# Shaping a nanobody against ribosomal protein bL17

The target is bL17, a protein of the large ribosomal subunit, from Chloroflexota. The site spans helices and strands, mixing hydrophobic side chains with acidic and basic ones.

Target sequence, possibly a single domain: MRHRREGYKLGRDKEQREALYRGLMISLIEHRKIKTTITKCKAIQPYIESLITLGRIDNPHNRRMALSRLASKDAMRALFAFAPEQFKDRSSGYTRITKLGPRIGDGAEMAIIELL

Starting nanobody: QVQLVETGGGLVQPGGSLRLSCAASGFTVSSYVTGWARQVPGKGLEWVSYITSSGFTYYQSSVKGRFTISRDNAKSTVYLQMNSLKPEDTAVYYCARWTDELDIDFPINSMLYWGQGTQVTVSS

The predicted pose of the binder on its target:
Amino acid sequence: MRHRREGYKLGRDKEQREALYRGLMISLIEHRKIKTTITKCKAIQPYIESLITLGRIDNPHNRRMALSRLASKDAMRALFAFAPEQFKDRSSGYTRITKLGPRIGDGAEMAIIELL
Amino acid sequence: QVQLVETGGGLVQPGGSLRLSCAASGFTVSSYVTGWARQVPGKGLEWVSYITSSGFTYYQSSVKGRFTISRDNAKSTVYLQMNSLKPEDTAVYYCARWTDELDIDFPINSMLYWGQGTQVTVSS
């Protein structure tokens, strides 16, 4: 049976949320360190950590999986350019979130998320 | 000391092209986000384009497809090729270095160092 309420509401919200998370993960991979709201940082942290776990071992299967999640060949190639060497001695804890306080203008609580 | 010196501005007819150059010194240009912002007469400062340390390029929607940013690491120089110029592109263009951690929501907030600017005027 279709999850009617979840399918209708969460399907649209899920699509929008997945696009947002994908864009944020691409930005983090491409910039290595980004500043955005703490809510966005916390939201992507489990996803980027999972993606880095894939990136630690460069093989065709892991490249295909990372590309599927990122939908960006450039971001996928960047991931495999650094992750196998940068994270070879780690199995977790690939990122750090540092709180910065409210942003001037709209008062949003800001943070930095960075690849270690 | 961080220094950024822009050249290549001038007067050009609509539809024309210009190439701006930014000579950077006091830092390794490939280690930072660098790029361009502009001050349009009567308006605030707005970002135009930037290139990440890894070489990824980003463009403001009003210039995407017409402007191309590039970087020559050996010459410590950042370029902005501006094609299909419009009167709305008339501005003082600044080369800038962003902070280490770019505010991806509002990139203009992360500008840290900038040059004195170069005037680009698009008019018949």

Numbering runs sequentially along each chain, without an antibody scheme. Every structure here, and every gain or loss, is a computed estimate rather than a measurement. Each design changes the working design, the best nanobody so far, and is compared with it.

## CDR2 and CDR3 across the site

Q: What happens with Y58T and D105Y?

A: The pair is predicted to be strongly damaging. Binder Y58 normally hydrogen-bonds to target E30, while binder D105 forms salt bridges with target K40 and R103. The variant cannot be placed reliably, plausibly because threonine lacks the reach and tyrosine the charge.

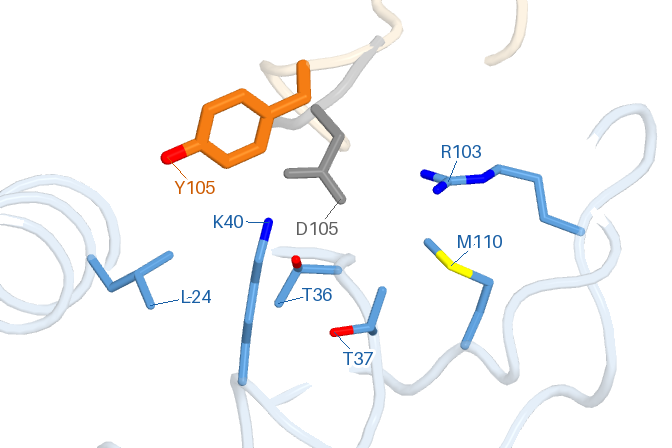
D105Y overlaid on the earlier pose, with the old side chain gray, the new one orange, and target residues, including T36, K40 and R103, blue. These views use one predicted model apiece and draw its polar contacts as dashes; some don't hold up in repeat predictions, and the text doesn't count them.

Q: How about F56K with I104D?

A: The predicted effect is strongly negative, with no dependable pose. Binder F56 lies against target E30, D74 and A78, and binder I104 against target S27, I34 and T36. Burying charges in place of these hydrophobic groups is probably costly.

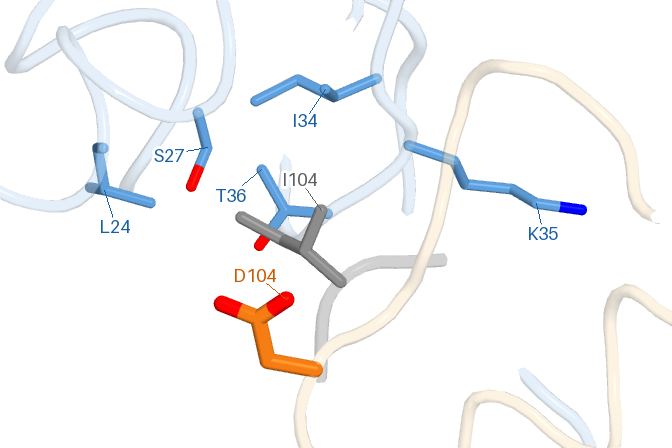
I104D overlaid on the earlier pose, near target S27, I34 and T36.

Q: Suppose we combine I104Y and I108V?

A: This is computed to be unfavorable, and the pose becomes uncertain. Binder I104 makes a backbone hydrogen bond with target K35, whereas binder I108 has no lasting contact. Tyrosine could keep that bond, so the contacts leave the loss unexplained.

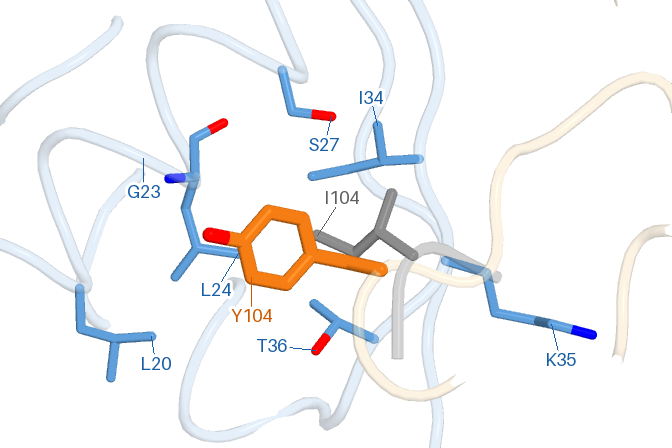
I104Y among target G23, L24, S27 and K35.

Q: What do F56N and S110T do?

A: They are predicted to be severely damaging, leaving the placement unresolved. Binder S110 only grazes target K35, so losing the broad F56 ring from the target's helices is the likelier cause.

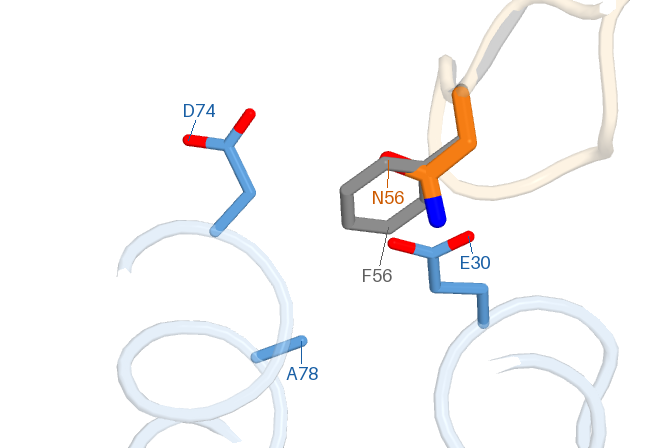
F56N overlaid on the earlier pose, facing target E30, D74 and A78.

Q: And F106Y with I108V?

A: The predicted effect is positive, and both changes enter the working design. Binder Y106 rests against target R103 as phenylalanine did, and binder V108 still has no persistent contact. Aromatic rings suit arginine's flat charged group, but these unchanged contacts do not explain the gain.

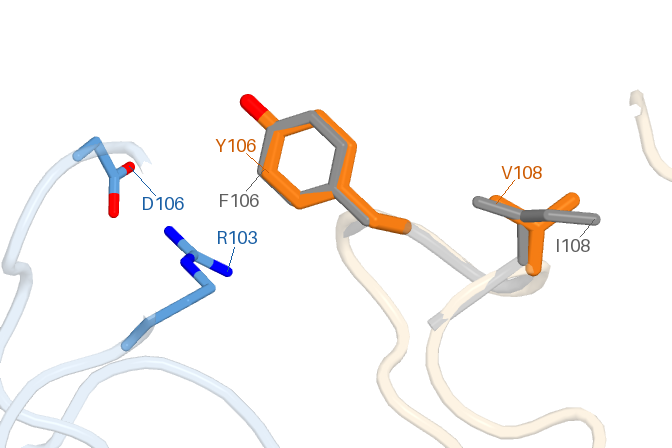
F106Y and I108V, shown with the target's R103 and D106.

## Around target H31

Q: What follows from Y50F and F56D?

A: The design is computed to be highly unfavorable and has no trustworthy pose. Y50F removes the hydroxyl available for binder Y50's hydrogen bond to target H31. F56D replaces a ring with an acid beside target E30 and D74, probably adding repulsion to lost packing.

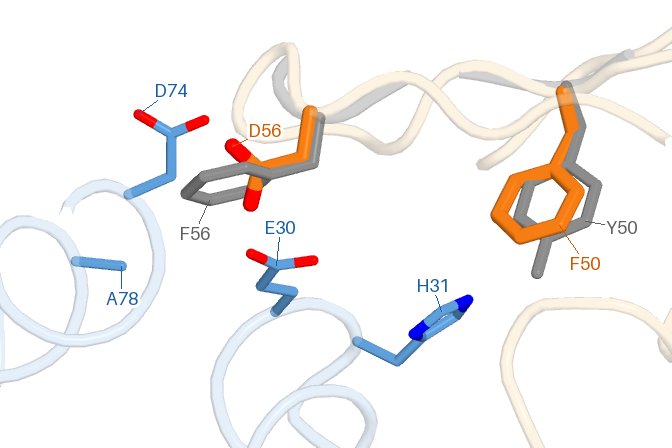
F56D and Y50F overlaid on the earlier pose, near target E30, H31, D74 and A78.

Q: How do Y50H and L102I fare?

A: They are predicted to be strongly advantageous, and both carry forward. Binder H50 keeps the hydrogen bond to target H31 without tyrosine's packing. Binder I102, like leucine, touches target H31 and bonds backbone to backbone with target K35. A smaller ring and different branching may fit better around H31, though neither change can be credited alone.

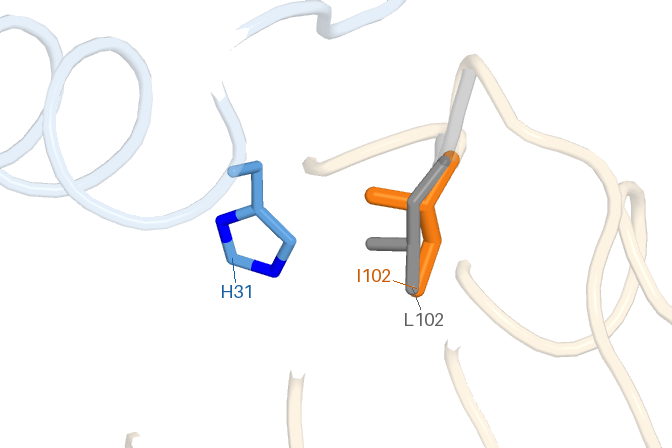
L102I beside target H31.

## CDR3 along the target's strands

Q: What about D105A with N109K?

A: The predicted effect is sharply negative, and no reliable pose emerges. Alanine cannot reproduce binder D105's hydrogen bond to target T36 or its salt bridges to target K40 and R103. Binder N109 only brushes that arginine, but a lysine there may repel it.

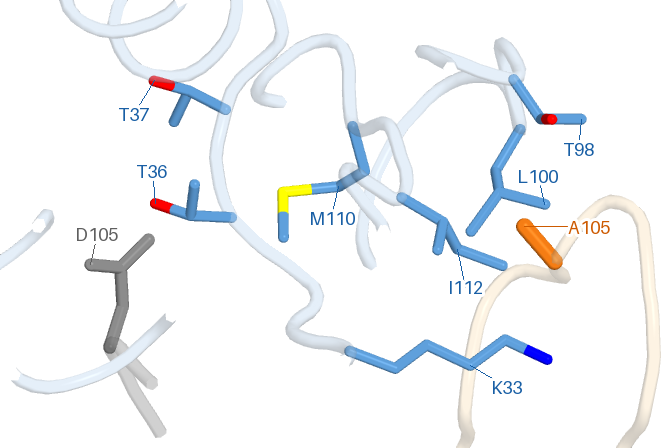
D105A overlaid on the earlier pose, near target T36, T37 and M110.

Q: Where do F56K and E101N lead?

A: They are computed to be very unfavorable, with the binder's position unsettled. Lysine might seem suited to target E30 and D74, but it lacks phenylalanine's flat surface. E101N also shortens and neutralizes a side chain lying against target K33, K35 and I112, so either change could be responsible.

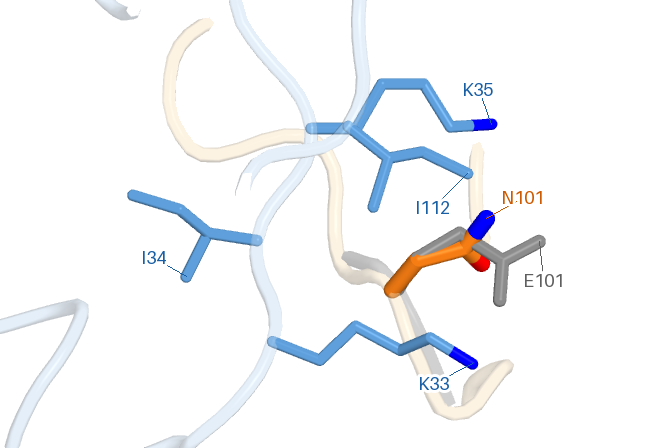
E101N with target K33, I34, K35 and I112.

Q: What if F56H accompanies I102D?

A: The combination is predicted to be heavily damaging and yields no convincing pose. Histidine offers the target's helices a ring, but a smaller, more polar one. Aspartate replaces a hydrophobic contact with target H31 and may disturb the backbone pairing with target K35.

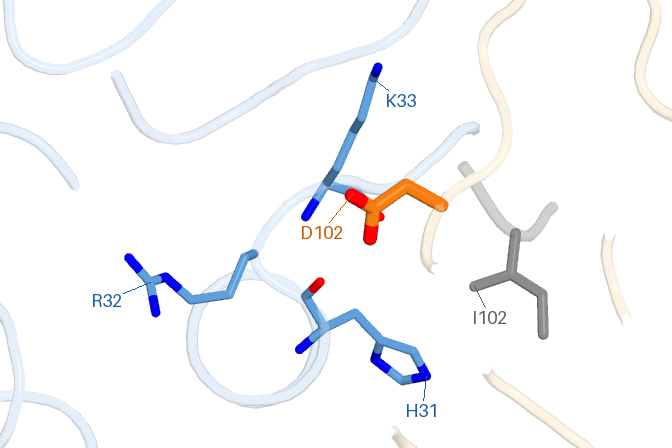
I102D overlaid on the earlier pose, beside target H31, R32 and K33.

## The helical face and its neighboring strand

Q: How does I104Y behave alongside M111I?

A: This design is computed to be favorable and becomes the working design. Binder I104 touched target S27 and I34, whereas Y104 meets target G23, L24 and S27, keeping the backbone bond to target K35. Binder residue 111 makes no stable contact before or after.

The ring may use the room beside the target's glycine. Yet I104Y was unfavorable with I108V in the starting design, so its value appears to depend on the rest of the binder.

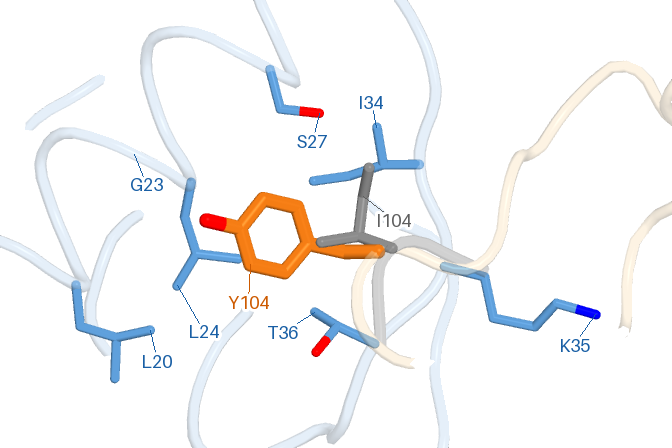
I104Y near target G23, L24, S27 and I34.

Q: What comes of T52I and Y58Q?

A: A large negative effect is predicted. Both binder positions still touch target H31, but Q58 lacks tyrosine's hydrogen bond to target E30. Binder I102 loses contact with target H31, and binder E101 trades contact with target K35 for a salt bridge to target K33. The CDR2 changes seem to unsettle CDR3 too.

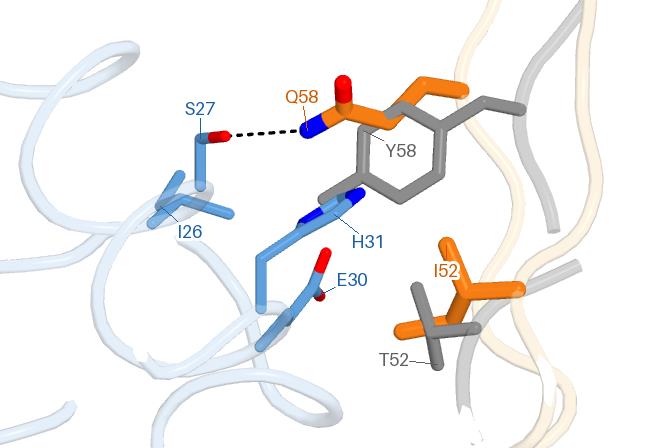
Y58Q and T52I with target I26, S27, E30 and H31.

Q: And F56P together with E101D?

A: These are predicted to be strongly damaging. Binder P56 keeps target E30 but loses D74 and A78, while binder D101 exchanges packing along the strand for a salt bridge to target K33. Binder H50 loses its hydrogen bond to target H31, and binder I102 its contact there. A new hydrogen bond from binder Y104 to the backbone of target L24 apparently cannot compensate.

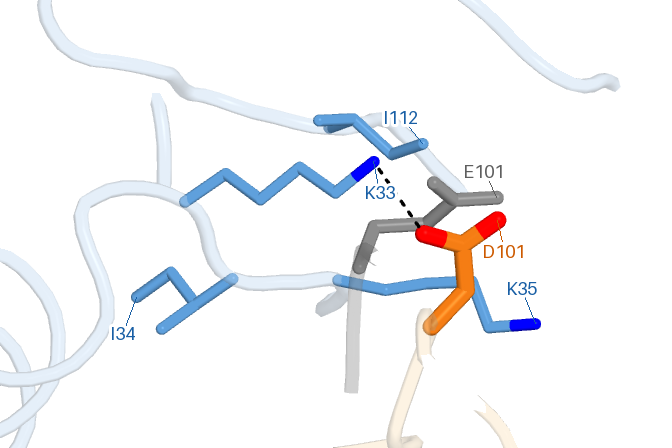
E101D beside target K33, I34, K35 and I112.

## CDR3 and the basic patch

Q: What do Y104A and D105N bring?

A: The result is computed to be highly unfavorable, with no secure placement. Alanine removes the ring that covered target G23, L24 and S27. Asparagine keeps aspartate's size but cannot form salt bridges with target K40 and R103. Both losses may contribute.

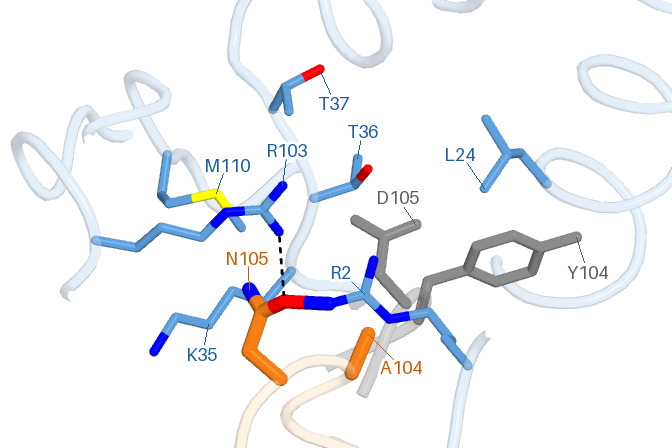
Y104A and D105N with target L24, K35, T36 and R103.

Q: Suppose we make D100Y and Y106D?

A: The predicted effect is strongly negative. Binder residue 100 merely skims target K33 either way. The binder's new D106 no longer holds target R103, and binder E101 loses contact with target K35. This suggests that an aromatic face serves better here than an opposite charge.

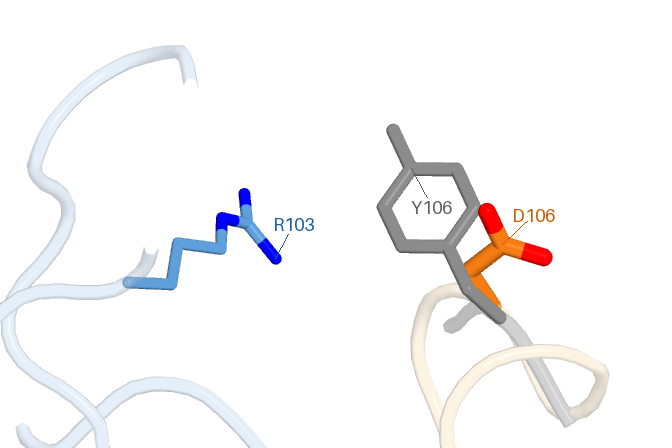
Y106D beside target R103.

Q: How about D100A with E101D?

A: The pair is predicted to be damaging. Binder A100 remains at the fringe of target K33. Binder D101 gains a salt bridge to target K35 but loses contact with target I34, so glutamate's reach may matter more than the new ion pair. Removing D100's charge could also contribute.

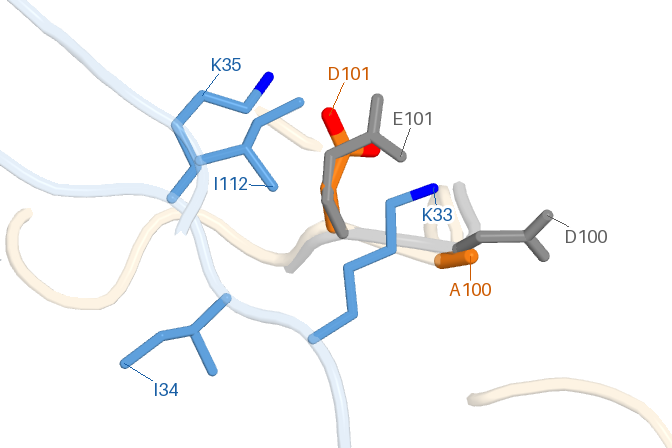
E101D and D100A with target K33, I34, K35 and I112.

## The whole interface

The best design overall carries Y50H, L102I, I104Y, F106Y, I108V and M111I. It is computed to be far more favorable than the start, and its interface is predicted with confidence.

Final nanobody: QVQLVETGGGLVQPGGSLRLSCAASGFTVSSYVTGWARQVPGKGLEWVSHITSSGFTYYQSSVKGRFTISRDNAKSTVYLQMNSLKPEDTAVYYCARWTDEIDYDYPVNSILYWGQGTQVTVSS

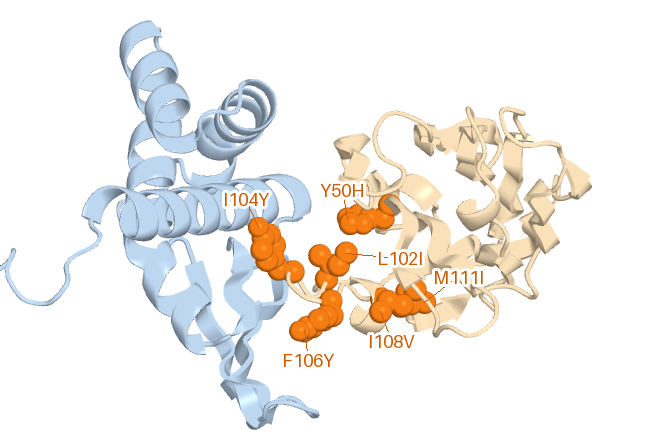
The final complex, with the target pale blue, the binder pale orange, and side chains that differ from the start as orange spheres.

In the binder's CDR2, the predictions favor phenylalanine at 56 against target E30, D74 and A78, and tyrosine at 58 hydrogen-bonding to target E30. Around target H31, they favor binder H50 as a hydrogen-bond partner, with binder T52 and I102 packed alongside.

In CDR3, they favor backbone pairing from binder positions 102 and 104 to target K35. The preferred binder side chains are a long acid at 101 along the strand, aspartate at 105 for target T36, K40 and R103, and an aromatic ring at 106 against that arginine. Position 104 suits a bulky, uncharged residue, with tyrosine favored only in the later setting.

The predictions argue against replacing binder F56, shortening Y58 or E101, neutralizing D105, or putting aspartate at 102, 104 or 106. Because the changes all came in pairs, each preference for a single position remains an inference.